Mutating a nanobody against a YecA family protein

The target was a YecA family protein from Roseobacteraceae: MDQSDQELDRLNALLHALPAENMPMALSELDGYIVGVLACPEMIPPSEWLPQVWGETGEAEFPDQQSAEETVGAVMAHYNSVVEAITGSLWVEPIY

The starting nanobody, numbered sequentially rather than by an antibody scheme, was: EVQLVESGGGLVQAGGSLRLSCVASGITLRDNSLAWYRQPPGNERDWVATIWGKAKMYADSVKGRFTVSRDNAKNTLYLQMNSLEPEDTATYYCWDRDYNIWGQGTLVTVSS

The predicted pose of the binder on its target:
């Protein structure tokens, strides 16, 4: 399995483990959300956009600190990968 | 000099409430990842809650009972603790992850 596929599978599992009553984002919603955040003319830092990933309350519960860090880390890694994809798209002029 | 100072601990009966404060000096808390940890007597330090910007994360053991918050104007981190149980007895520490600085701790004792 490709490393990026493993990372997406892990992220999907971590999002599903979030308390369903908070209505956290599914992976597909997270993708669109990140694109929207990056499209804003004003930079929105992770401290401002991350709460929406948890759900409407901006709160999440975890069994321990490691689980919380792992979930935040997976979300941030995915955010960075979307940044790379969008930056690469913008940098590569449409020749083909 | 950079310091974090916790206060608000004390003795409380089970079912009671306490509000802990962590006042920072020499640094600004606003954008930092801030956490509460607790160390029960004779045990390891356990994570309780983290606040980063508007994002709040909690240990399952405190779900629905504790609320972490920050007042940027007062440069203060808070932990509101409700429905306290004897298992919540511990020394509570605040931690600024960005500066890797701990407070000295405040003791909370919950009697049955």
């Amino acid at each position: 399995m490709d490393q990026s596929d493993q990372e997406l599978d892990r992220l999907n599992a971590l999002l599903h483990a979030l308390p369903a009553e908070n209505m956290p984002m599914a992976l597909s919603e997270l993708d669109g959300y990140i694109v929207g955040v990056l499209a804003c003319p004003e930079m929105i830092p992770p401290s401002e956009w991350l709460p929406q990933v948890w759900g409407e309350t901006g709160e999440a519960e975890f069994p321990d600190q490691q689980s919380a860090e792992e979930t935040v880390g997976a979300v941030m890694a995915h955010y960075n990968s979307v940044v790379e994809a969008i930056t690469g798209s913008l940098w590569v002029e449409p020749i083909y | 000099e950079v310091q974090l100072v916790e206060s608000g601990g004390g003795l409380v009966q089970a079912g009671g409430s306490l509000r802990l404060s962590c006042v920072a000096s020499g640094i600004t808390l606003r954008d930092n990842s801030l956490a509460w940890y607790r160390q029960p007597p004779g045990n390891e330090r356990d994570w309780v809650a983290t606040i980063w910007g508007k994002a709040k994360m909690y240990a399952d053991s405190v779900k629905g009972r504790f609320t972490v918050s920050r007042d940027n104007a007062k440069n203060t981190l808070y932990l509101q603790m409700n429905s306290l149980e004897p298992e919540d007895t511990a020394t509570y520490y605040c931690w600024d992850r960005d500066y890797n600085i701990w407070g000295q701790g405040t003791l909370v004792t919950v009697s049955s």

All structures here were predicted, and every binding outcome was inferred from them without measurement.

Trial 1 made the mutation A55→D in the binder's CDR2, where the alanine lay against target L50 and P51. The predicted effect was negative, and the starting sequence remained the working design. The variant could not be placed reliably on the target. A likely reason is that aspartate would have to shed water beside these nonpolar side chains, with nothing to balance its charge.

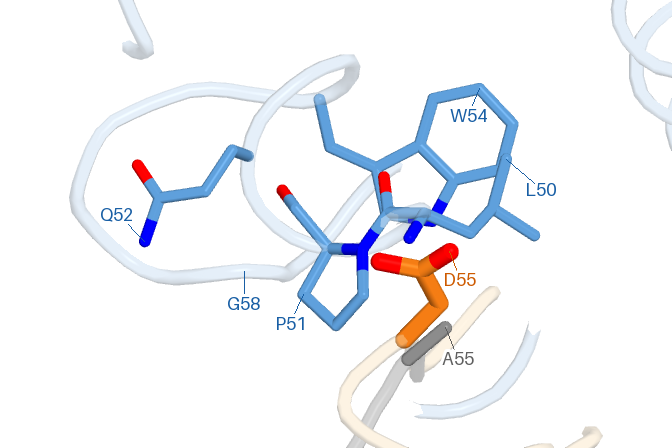
Binder A55→D near target L50, P51 and W54, with the old side chain in gray, the new one in orange and target residues in blue. Dashes in these pictures mark polar contacts in a single prediction; the text follows the consensus of the predictions, so the two can differ.

Trial 2 combined A55→L, at the same contact with target L50 and P51, with D98→F and N100→D in CDR3, where neither original residue touched the target consistently. The variant ranked worse and was set aside. It had no dependable binding geometry. Leucine is a reasonable match for a nonpolar patch, but its shape may have fitted poorly, or the other mutations may have disturbed CDR3.

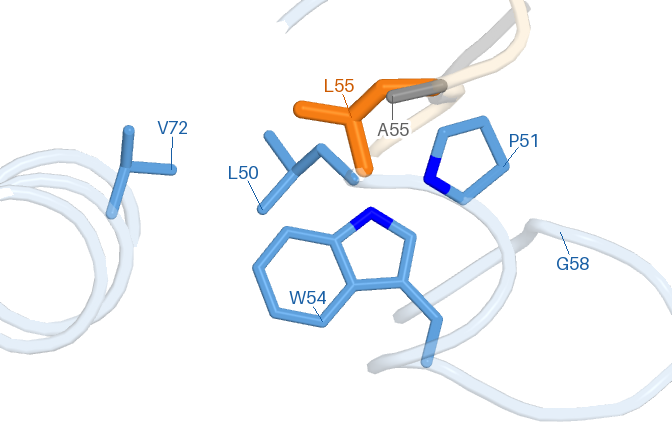
Binder A55→L beside target L50, P51, W54 and V72.

Trial 3 tested K54→L in CDR2. The lysine formed a salt bridge with target E48, rested on P51 and made a main-chain hydrogen bond with S47. The predicted effect was neutral, and the working design kept K54. Leucine preserved the bond to S47 while losing the other contacts, which suggested that the salt bridge contributed little. Charge pairs near solvent often gain about as much as they lose in hydration.

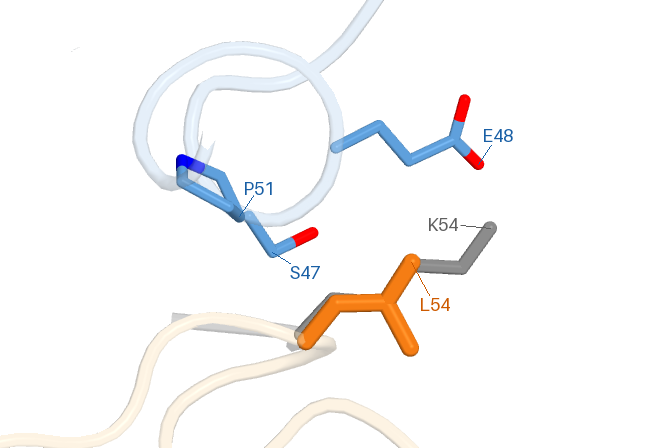
Binder K54→L with target S47, E48 and P51.

Trial 4 introduced G53→A, Y58→S, A59→T and R97→D. Binder Y58 lay against target E59, and its backbone hydrogen-bonded to those of A60 and F62. Binder G53, A59 and R97 only grazed target S47, F62 and E69, respectively. This combination was predicted to bind worse and was dropped. No trustworthy complex emerged. An aspartate near target E69 could have been repelled, although any of the mutations might have contributed.

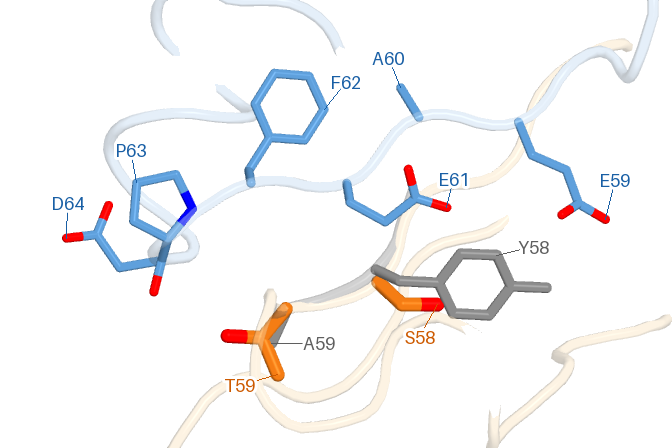
Binder Y58→S and A59→T along target residues E59 to D64.

Trial 5 made the single mutation K56→Y. The binder's lysine lay along target E59, with main-chain hydrogen bonds to G58 and A60. The result ranked worse, so lysine stayed. The new contacts were uncertain, but replacing a flexible, positive side chain with a bulky ring plausibly removed an attraction to this acidic stretch of the target.

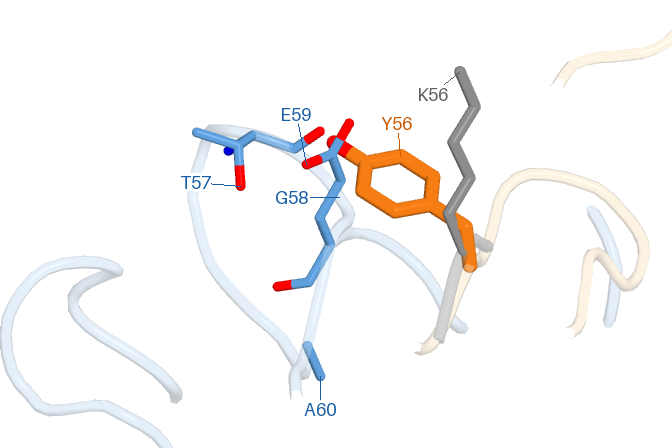
Binder K56→Y near target G58, E59 and A60.

Trial 6 brought together W52→F, A55→Y and R97→N. Binder W52 covered target P46, S47 and L50, A55 met L50 and P51 on the same helix, and R97 brushed E69. The predicted effect was negative, and none of the mutations was retained. The variant found no convincing position on the target. Shrinking one side chain while greatly enlarging another may have spoiled the fit around the helix.

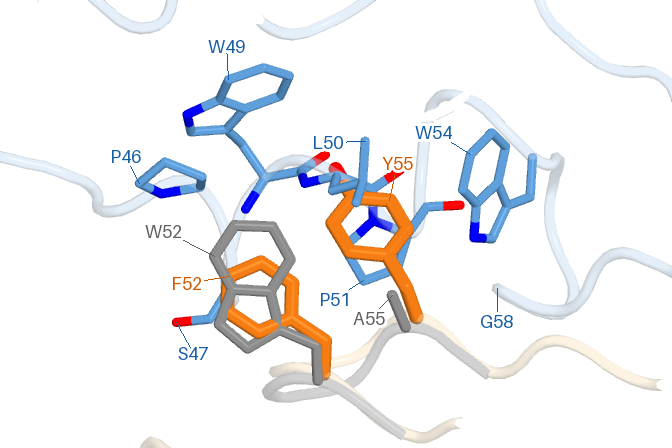
Binder W52→F and A55→Y beside target P46, S47, L50 and P51.

Trial 7 combined G53→N, K56→R, M57→R and R97→N. Binder M57 sat among target W54, F62 and V72, K56 ran alongside G58 to A60, and G53 and R97 had only marginal contacts. The variant was predicted to bind worse and was discarded. Its placement was unresolved. Putting a charged arginine into the hydrophobic site occupied by M57 was a natural suspect, though that mutation was not tested alone.

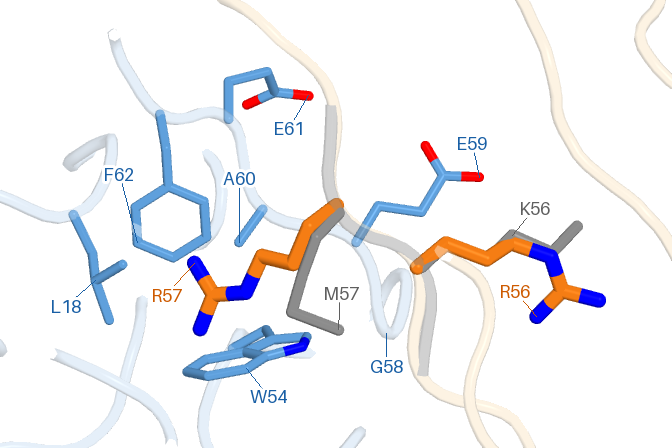
Binder M57→R and K56→R with target W54, E59 and F62.

Trial 8 tried K56→I, again replacing the lysine that touched target E59 and bonded to the backbone of G58 and A60. It ranked worse, leaving the working design unchanged. No reliable contacts could be assigned. Isoleucine and tyrosine differ greatly in shape, so their shared outcome pointed to the loss of lysine's charge or flexibility.

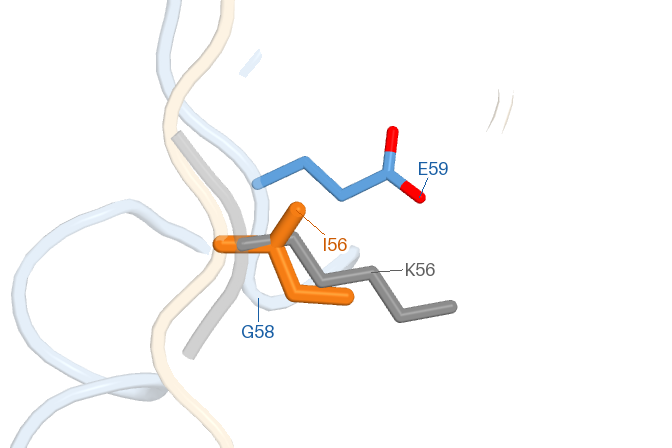
Binder K56→I next to target G58 and E59.

Trial 9 isolated G53→A, at a glycine that made only glancing contact with target S47. The predicted effect was negative, and glycine was kept. The modelled complex was uncertain, and so faint a contact did not explain the result. Glycine can adopt backbone angles that strain other residues, and the CDR2 turn may have needed that freedom.

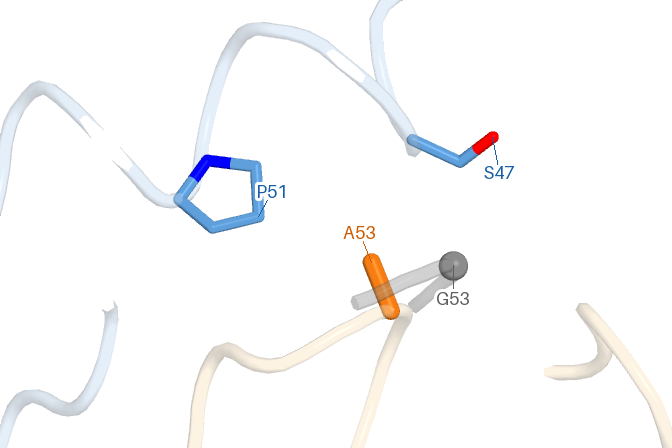
Binder G53→A near target S47 and P51.

Trial 10 made Y58→N. The binder's tyrosine leaned on target E59 while its main chain paired with A60 and F62. The variant was predicted to bind far better and became the working design. Asparagine kept the main-chain pairing, hydrogen-bonded to target E59 and E61, and lay against E61. Its small amide probably suited these neighbouring carboxylates better than the large aromatic ring had. Because it was the only mutation, the gain could be assigned to this position.

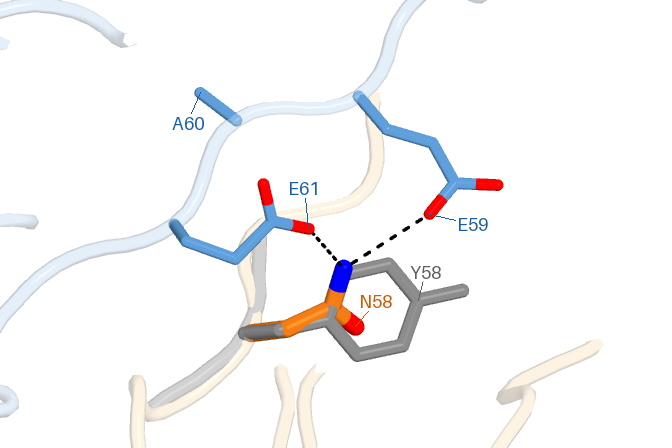
Binder Y58→N with target E59, A60 and E61.

Trial 11 applied A55→M, N58→L and A59→I. Binder A55 touched target L50 and P51, N58 hydrogen-bonded to E59 and E61, and A59 scarcely reached E61 and F62. The predicted effect was positive, and all three mutations entered the working design. Binder M55 extended to target W54 while keeping L50 and P51, and I59 settled against P63 and D64. Binder L58 gave up the side-chain hydrogen bonds but touched target E59 and preserved the backbone pairing.

Elsewhere, binder Y37, M57 and D60 picked up contacts with target Q65, V72 and E61, respectively, while binder W47 lost its contact with F62. Broader nonpolar packing may have outweighed the lost hydrogen bonds, but the trial did not show that leucine itself was preferable to asparagine.

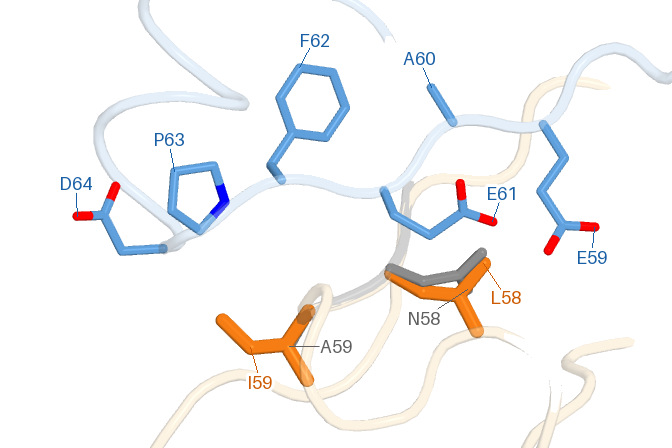
Binder N58→L and A59→I along target residues E59 to D64.

Trial 12 tested R97→M in CDR3, where the arginine only just reached target E69. The variant ranked far worse and was not kept. It could not be positioned with any certainty, and the slight original contact did not account for so large a change. Arginine may have supplied longer-range attraction to the acidic target, or it may have supported the binder's own loop structure.

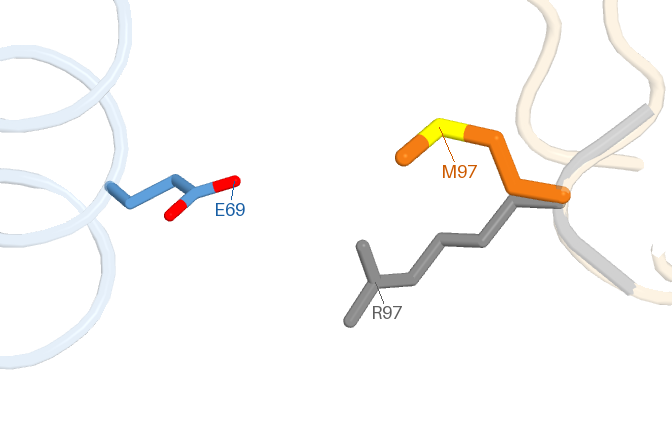
Binder R97→M beside target E69.

Trial 13 combined W52→F, G53→S, M55→F and K56→N. Binder W52, G53 and M55 faced the target's helical surface from P46 to W54, while K56 met G58, E59 and A60. The predicted effect was strongly negative, and the working design stood. No credible arrangement was obtained. Replacing G53 or K56 alone had already been unfavorable, so the result could not be pinned on either phenylalanine.

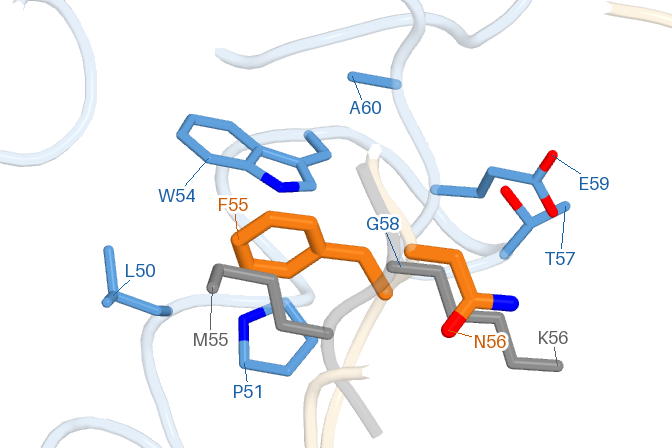
Binder M55→F and K56→N near target L50, P51, W54 and E59.

Trial 14 introduced K54→F, L58→K and I59→W. In the working design, K54 touched target P51, L58 lay on E59 and paired with A60 and F62, and I59 met P63 and D64. This variant was predicted to bind far worse and was set aside. Its contacts could not be established. The large rings may have crowded the interface, and any attraction between the new lysine and the target's glutamates was evidently not enough to compensate.

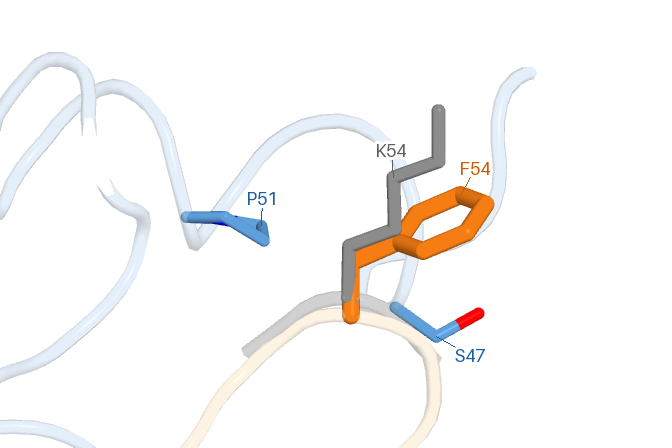
Binder K54→F with target S47 and P51.

Trial 15 made I59→V, shortening by one carbon the side chain that rested on target P63 and D64. The variant ranked about the same, and isoleucine was retained. Valine only skimmed target F62 and P63. The extra packing by isoleucine therefore seemed dispensable, at least with a similar branched residue in its place.

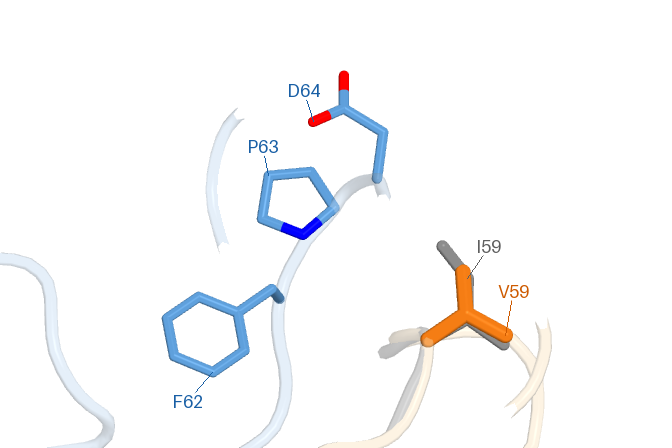
Binder I59→V beside target F62, P63 and D64.

Trial 16 joined L29→I, R30→I and N32→D in CDR1 with K56→R. The CDR1 residues had no persistent target contacts, whereas K56 touched target E59 and bonded to the backbone of G58 and A60. The variant was predicted to bind better, and all four mutations were carried forward. Binder R56 kept the lysine's contacts and added a salt bridge to target E59 and a hydrogen bond to the backbone of T57. Binder W47 also regained target F62, while the mutated CDR1 residues still made no lasting contact.

Arginine's longer reach and broad, hydrogen-bonding tip offered the most direct explanation, although an indirect effect of CDR1 could not be excluded. The same mutation had appeared in trial 7, where its companions may have masked a benefit.

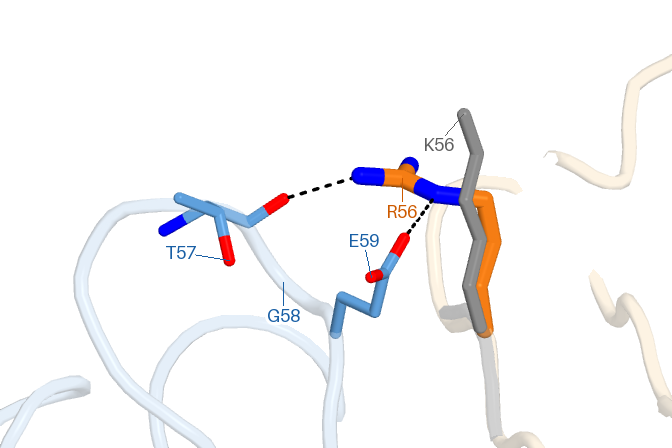
Binder K56→R with target T57, G58 and E59.

Trial 17 made G53→P, R56→A, M57→Y and L58→P. Binder G53 lay at the edge of target S47, R56 and L58 hydrogen-bonded along T57 to F62, and M57 nestled among W54, F62, A68 and V72. The combination ranked far worse and was dropped. The prediction gave no settled complex. Proline lacks a backbone amide hydrogen, so at position 58 it probably disrupted strand pairing. The stiffened turn, lost charge and bulkier residue at 57 could each have added to the cost.

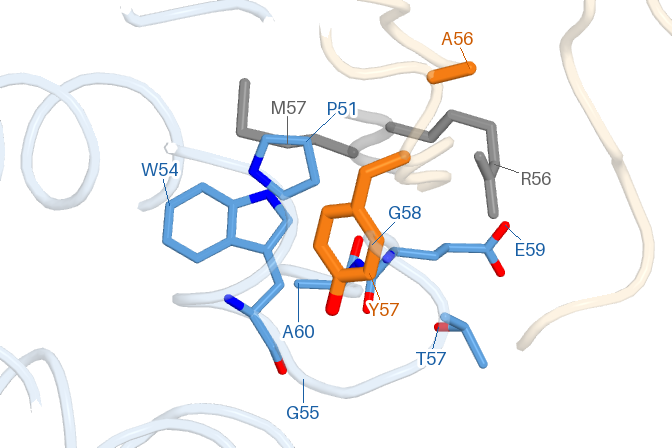
Binder M57→Y and R56→A near target W54, T57, G58 and E59.

Trial 18 tested L58→M, at the leucine that touched target E59 and paired with A60 and F62. The predicted effect was negative, so leucine remained. Methionine preserved the backbone hydrogen bonds, but its side chain lay against target E61 instead of E59. It may have lost leucine's fit without supplying the hydrogen bonds that asparagine had made.

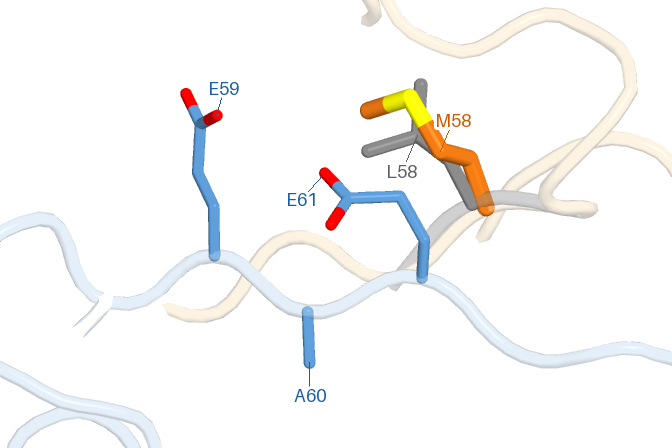
Binder L58→M beside target E59, A60 and E61.

The best design overall was the working design from trial 16, which ranked far better than the start and had a confidently predicted interface. It carried L29→I, R30→I, N32→D, A55→M, K56→R, Y58→L and A59→I, giving the sequence: EVQLVESGGGLVQAGGSLRLSCVASGITIIDDSLAWYRQPPGNERDWVATIWGKMRMLIDSVKGRFTVSRDNAKNTLYLQMNSLEPEDTATYYCWDRDYNIWGQGTLVTVSS

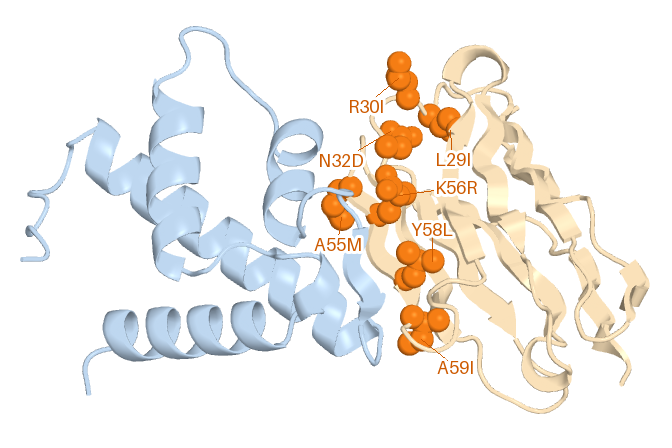
The whole final complex, with the target in pale blue, the binder in pale orange and side chains that differ from the start as orange spheres.

The predictions favored a binder whose CDR2 paired with the target's strand, using the backbones of positions 56, 58 and 60 to hydrogen-bond with target G58, A60 and F62. Position 56 was best served by a long, positive side chain near target E59, with arginine in the best design. At 58, asparagine gave the only gain traced to a single mutation, and leucine worked in combination with M55 and I59. Position 59 accepted isoleucine or valine.

Beside the strand, the favored designs covered the target's nonpolar surface. Binder W52 lay on target P46, S47 and L50, M55 on L50, P51 and W54, and M57 among W54, F62, A68 and V72. The framework extended the interface, with the aromatic Y37 and W47 around target Q65 and the positive K63 paired with target E21 and E61, although these positions were never varied.

The predictions also favored keeping binder G53 and R97 despite their faint contacts, whereas K54 tolerated leucine. They argued against aspartate at 55, tyrosine or isoleucine at 56, and tyrosine or methionine at 58. Large rings at 55 or 59, arginine or tyrosine at 57, and proline in CDR2 also seemed best avoided, though the evidence for these came only from combined mutations.